Target, a DUF4377 domain-containing protein from Acinetobacter (possibly a single domain of it): MLKQIVALSFSLVITSHLMAQSTAPQAHYETIFMEIAPQKRVCHGIGVTECLQYKKFVFDENGQKIYKNSAWYNLYTPIEGYEHNPTRQATLRIKSYSVKNPPADSSSVRYVLEKQI

Starting minibinder: QRLQLQLRLIQENMRELQQELYRVNHSQGGSERGKRAIREDIQDHLRDAQRKYERVQRQMQQQ

Predicted starting complex, target first:
């Protein structure tokens, strides 16, 4: 008489196949370097906001920075994994992935923080 | 050698800015005010990059 118990399927669980997704499954990327200013600047991307300010650079053979841009530029593309600290300049090593056929209002690149130096 | 590398990096920067300008000019969506602001920002950077390019080029000719 009484049924009970457990047939509870071990349901499980396993929909938690959560892959620990690597954010970059062997996709092609370029390593780039940026300095990020402590102060943000008001900018107009989608609406009025504040933008991080950046300079791109490379290291030469002697470990000295050679800048691609001489002035601070507005950063319109977020850097995934970066948390801004407004009290100091940051130096970042970044993986830059090209985005094929980006939507019209989207960036042509995707930036993922590799290391803060 | 270092000045040559600087010129190449400035040229790469200008190419990237021109590509971004092209995409903003041909993008669908977004507000026209926002696009104009971004376009003006990129154009400022192109002028700055051109001035730096000319300065480095003069330094190379001095050698």

Nothing here is measured: all structures and all effects on binding are model predictions.

## Mutant 1

In the L9->W mutant, predicted binding is far weaker than in the starting design. L9, on the binder's first helix, lies against target V58, I66 and K68. With tryptophan the model finds no reliable placement for the binder, suggesting that the indole is too large for this site. L9 stays.

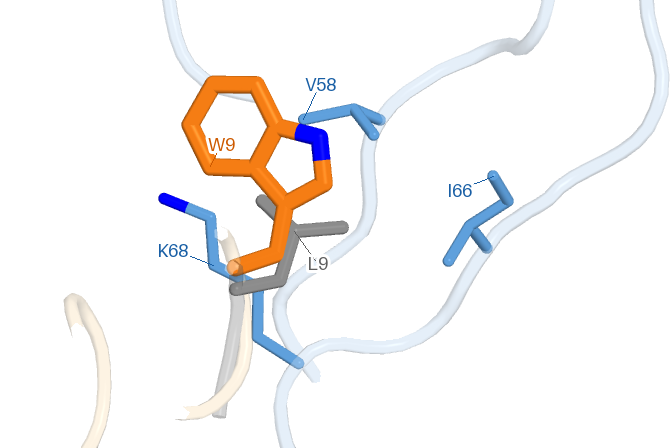
L9->W with target V58, I66 and K68; the old side chain is gray, the new one orange and the target residues blue. Throughout, dashed lines are the polar contacts of just the one model drawn; some don't hold up in repeat predictions, and the text doesn't count them.

## Mutant 2

For A37->S, the prediction is that binding goes up. A37, on the binder's second helix, rests against target H44. Serine keeps that contact and adds a hydrogen bond to the H44 backbone, a plausible source of the gain, while binder I38 now reaches target I46. This mutant becomes the working design.

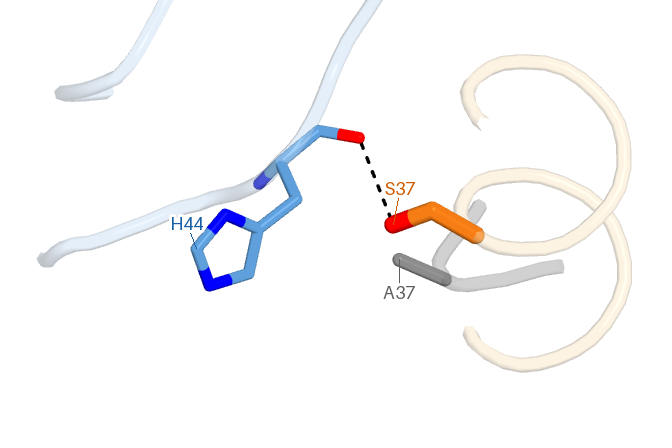
A37->S with target H44.

## Mutant 3

With L9->Y, predicted affinity drops below that of the working design. Tyrosine still meets target V58, I66 and K68, but the contacts around target Y73 are rearranged: binder N13 and L17 lose theirs, while H45 and D48 gain hydrogen bonds. As with tryptophan, a large ring at position 9 seems to disturb the fit. Leucine is kept.

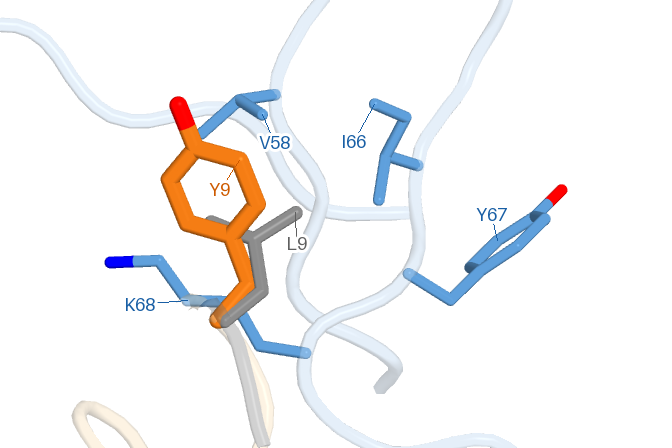
L9->Y with target V58, I66, Y67 and K68.

## Mutant 4

For G30->M, the model expects binding to rise. In the loop between the binder's helices, G30 only grazes target A104 and D105, and methionine likewise just brushes D105. Binder E12 settles against target K68, but I38 loses target I46 and D41 no longer lies against target Y76. These contacts do not clearly explain the gain. M30 joins the working design.

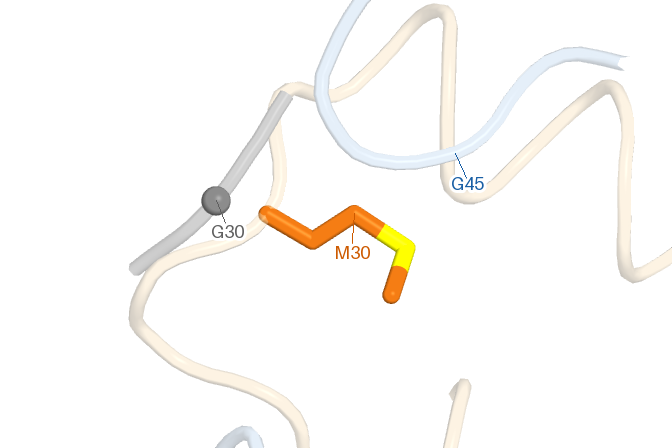
G30->M with target G45, the old binder overlaid on the new pose.

## Mutant 5

E16->Y is predicted to impair binding severely. E16, on the binder's first helix, forms salt bridges with target K56 and K68, and the tyrosine mutant cannot be docked with any certainty. A neutral ring probably cannot replace a carboxylate between these lysines. E16 stays.

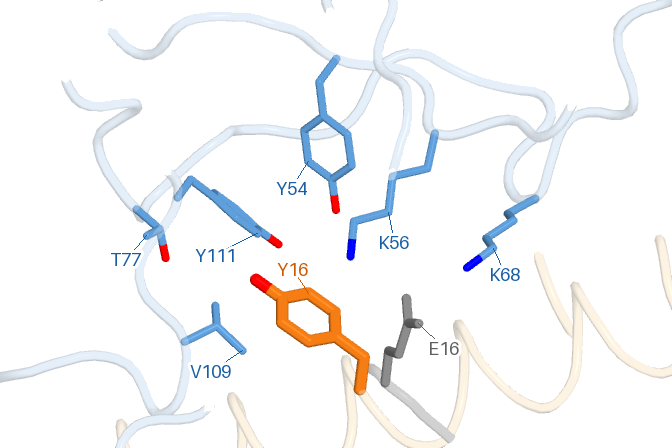
E16->Y with target Y54, K56, K68, T77, V109 and Y111.

## Mutant 6

E12->W/D41->Y/K52->Q loosens the binder's modelled hold on the target. On the first helix, W12 still touches target K68 but cannot form the glutamate's salt bridge. On the second, D41 hydrogen-bonds to target N74 and Y76, whereas Y41 lies against N74 and bonds only to its backbone. Q52 largely gives up the lysine's contact with target S70. The lost polar interactions may matter, but no one substitution can be blamed, and none is kept.

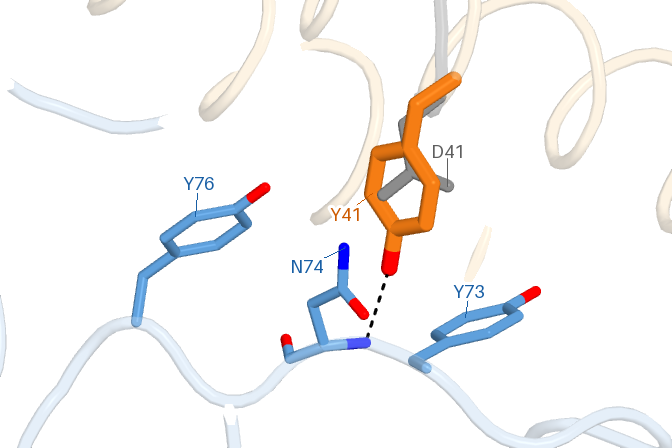
D41->Y with target Y73, N74 and Y76.

## Mutant 7

In the E12->M mutant, predicted binding is about as strong as in the working design. The salt bridge to target K68 disappears, and the binder takes a different pose, with M12 against target H44. Because the binder moves, this says little about how methionine would suit the original site. E12 is retained.

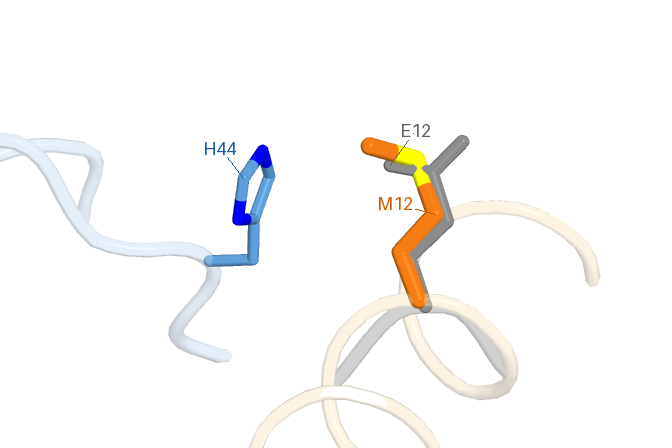
E12->M with target H44, the old binder overlaid on the new pose.

## Mutant 8

For G29->A, predicted binding is essentially flat. This binder loop residue makes a backbone hydrogen bond to target D105 either way. Alanine adds side-chain contact with D105, but a methyl group presumably gains little beside a carboxylate. G29 stays.

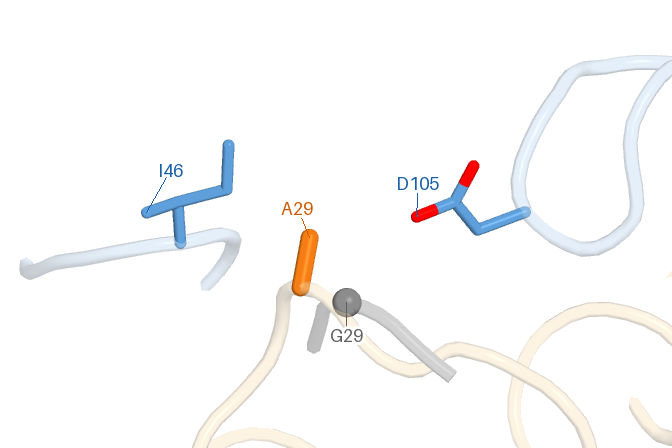
G29->A with target I46 and D105.

## Mutant 9

With E20->N, computed affinity diminishes. E20, on the binder's first helix, has only marginal contact with target Y76, whereas asparagine meets target I66 and hydrogen-bonds to the Y67 backbone. Meanwhile binder S37 no longer rests on target H44, and D41 loses its hydrogen bond to target Y76. These second-helix losses may outweigh the new contacts. E20 is kept.

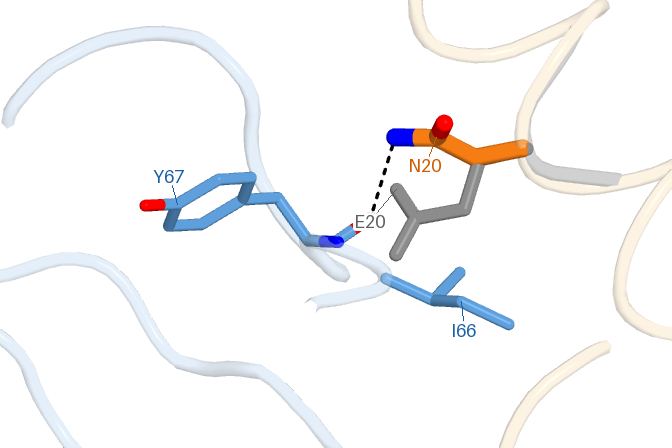
E20->N with target I66 and Y67, the old binder overlaid on the new pose.

## Mutant 10

For S31->P, the model expects stronger binding. S31, in the binder's loop, has no consistent partner, while proline sits against target I46. Its nonpolar ring suits that exposed aliphatic side chain, and its restricted backbone may also steady the loop. P31 is carried forward.

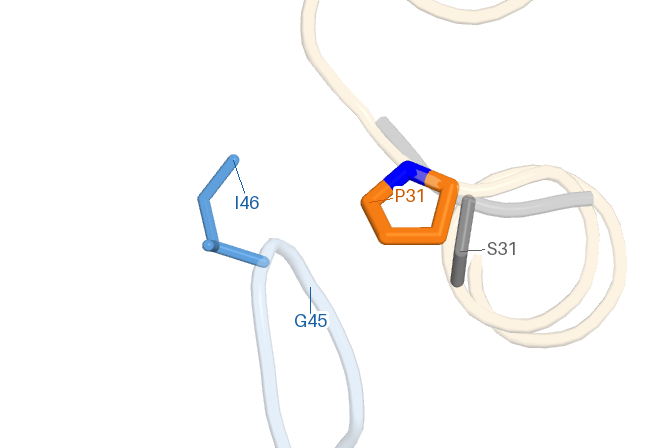
S31->P with target G45 and I46.

## Mutant 11

H45->Q brings a large predicted impairment. Both side chains lie against target Y73 from the binder's second helix. With glutamine, however, binder N13 loses its contact and hydrogen bond with Y73, and E12 no longer lies against target K68. New hydrogen bonds from binder D41 to target N74 and binder D48 to Y73 do not compensate. The flat imidazole may hold Y73 in an arrangement that also serves the first helix. H45 stays.

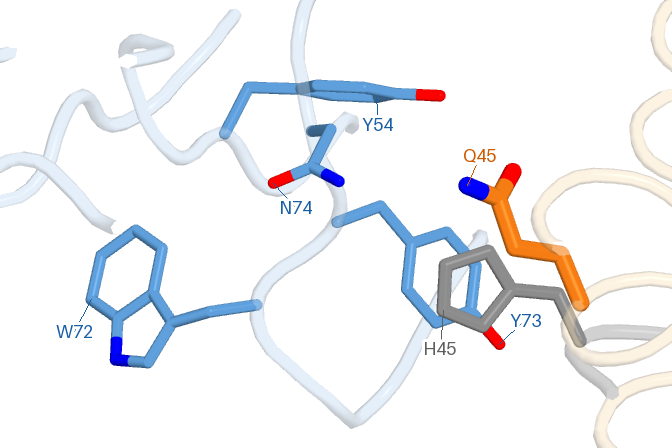
H45->Q with target Y54, W72, Y73 and N74.

## Mutant 12

G34->R weakens the predicted hold on the target. G34, on the binder's second helix, skims target H44 and G45. Arginine only brushes H44 and I46, finds no acidic partner, and comes with the loss of binder N13's packing against target Y73. A long side chain may be awkward so near the target loop. Glycine is retained.

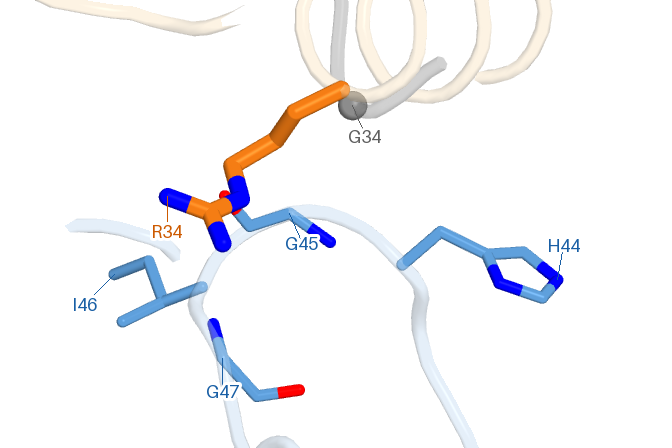
G34->R with target H44, G45, I46 and G47.

## Mutant 13

In the L9->V/N13->F/D48->N mutant, modelled binding is stronger than in the working design. V9 keeps target I66 and K68 but no longer reaches V58. N13, on the first helix, touches target K68 and Y73 and hydrogen-bonds to Y73; phenylalanine gives up that bond but nestles among target K56, K68, N69 and Y73. On the second helix, D48 has no stable contact and N48 only grazes Y73.

Elsewhere, binder L5 gains target D60 and R23 gains V109. Binder L17 loses target Y73, K52 loses S70, and E12 moves off K68 toward the like-charged target E30. An aromatic ring suits a site lined by lysine methylenes and a tyrosine, but the contribution of F13 is not isolated. All three substitutions enter the working design.

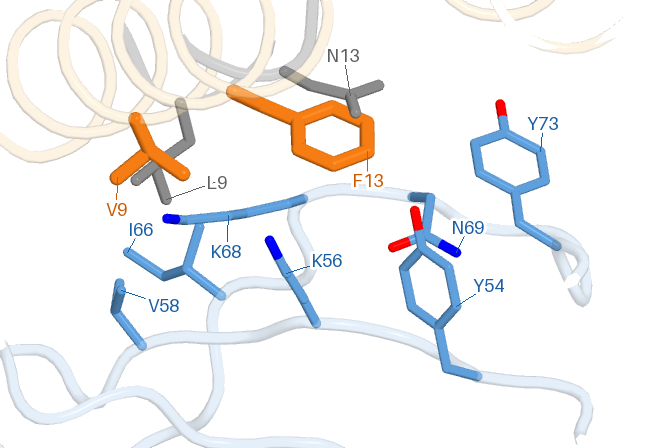
N13->F and L9->V with target Y54, K56, V58, I66, K68, N69 and Y73.

## Mutant 14

For P31->L, predicted binding goes down. Leucine fails to maintain proline's contact with target I46, although binder K52 gains a hydrogen bond to target S70. Since serine also fares worse here, proline's shape or rigidity seems to matter more than hydrophobicity alone. P31 stays.

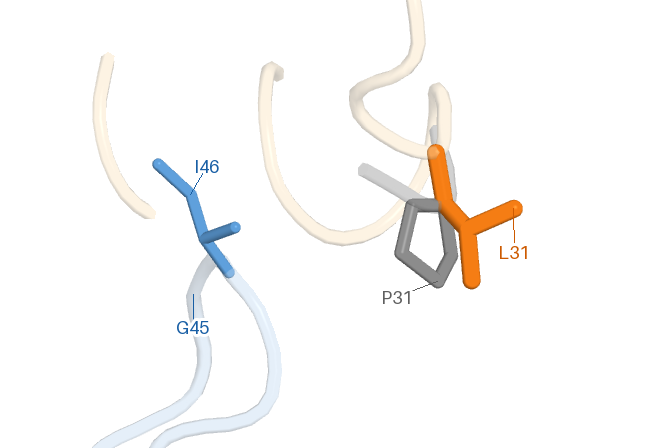
P31->L with target G45 and I46.

## Mutant 15

With E16->V/L17->A/Q28->T, predicted affinity falls sharply, and the model offers no dependable pose. Beforehand, binder L17 only grazes target Y54 and loop residue Q28 only grazes target D105, whereas E16 pairs with target K56 and K68. Loss of those salt bridges is the likeliest cause, consistent with E16->Y, though the substitutions are not separated. None is kept.

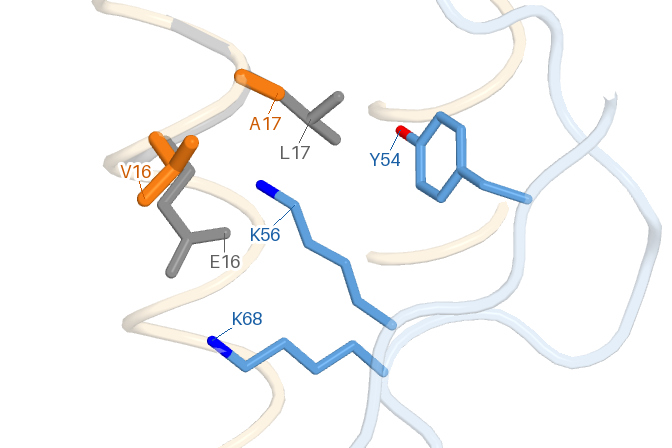
E16->V and L17->A with target Y54, K56 and K68, the mutant overlaid on the earlier design's pose.

## Mutant 16

For E12->R/F13->L/P31->N, the model expects binding to fall. The binder adopts another pose. Position 12 moves from near target E30 to H44, and L13 meets target H44, I46 and Y76 instead of the phenylalanine's site around K68 and Y73. N31 leaves target I46 and only skirts Y67 and K68. Any benefit of removing the like-charge pairing cannot be judged amid these changes. The working design is unchanged.

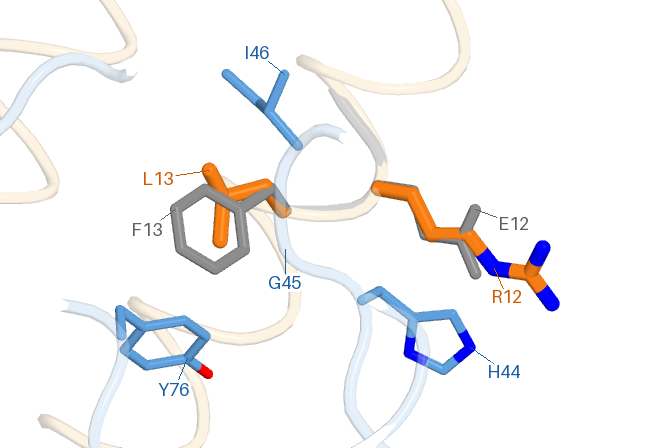
F13->L and E12->R with target H44, G45, I46 and Y76, the old binder overlaid on the new pose.

## Mutant 17

N48->L probably impairs binding, according to the model. Asparagine lightly touches target Y73 and leucine lightly touches A71, so the new hydrophobic side chain finds little to cover. Binder L5, Q6 and L17 gain contacts, while V9 loses target I66 and R23 loses target V109. This mixed exchange gives no clear explanation. N48 stays.

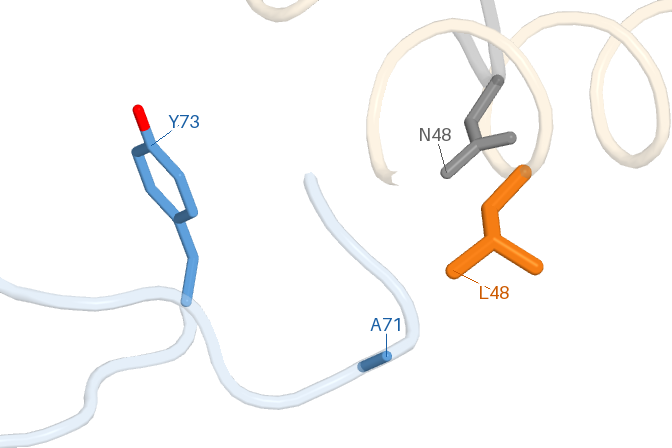
N48->L with target A71 and Y73.

## Mutant 18

E16->K leaves the modelled hold on the target far looser. The salt bridges to target K56 and K68 vanish, and the binder shifts to a pose with K16 against target H44. In the original site the new lysine would face like charges, which plausibly drives the move. E16 is retained.

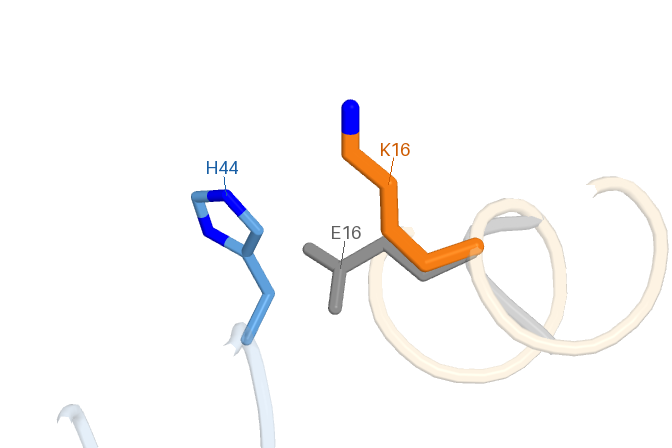
E16->K with target H44, the old binder overlaid on the new pose.

## Final design

The best design is mutant 13, carrying L9->V/N13->F/G30->M/S31->P/A37->S/D48->N, and it is predicted to bind far better than the start, with a confidently modelled interface.

Final sequence: QRLQLQLRVIQEFMRELQQELYRVNHSQGMPERGKRSIREDIQDHLRNAQRKYERVQRQMQQQ

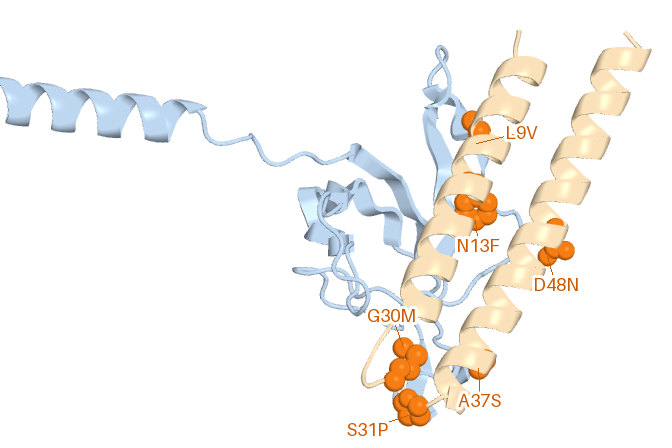
The final complex, with the target pale blue, the binder pale orange and side chains that differ from the start as orange spheres.

## What the predictions favor

On the binder's first helix, the predictions favor an acid at position 16, paired with target K56 and K68; every mutant lacking it fares far worse. Position 9 suits a modest aliphatic side chain against target I66 and K68. Phenylalanine fits at 13, between the lysines and target Y73, although its benefit is seen only in combination. Binder R2 pairs with target D60, L5 covers D60 and I66, and R23 lies along target S107 to V109, but these positions are never varied.

On the second helix, histidine at 45 is strongly preferred to glutamine against target Y73, while binder I38 and D41 engage target Y76. Serine is favored over alanine at 37, though its hydrogen bond to target H44 is not evident in the final model. The loop favors proline at 31, against target I46, and methionine at 30, which ends up against target G45.

The predictions argue against large aromatics at binder position 9, a neutral or positive residue at 16, asparagine at 20, arginine at 34 and leucine at 31 or 48. A new local contact is not enough, and it should be weighed against what the rest of the interface loses.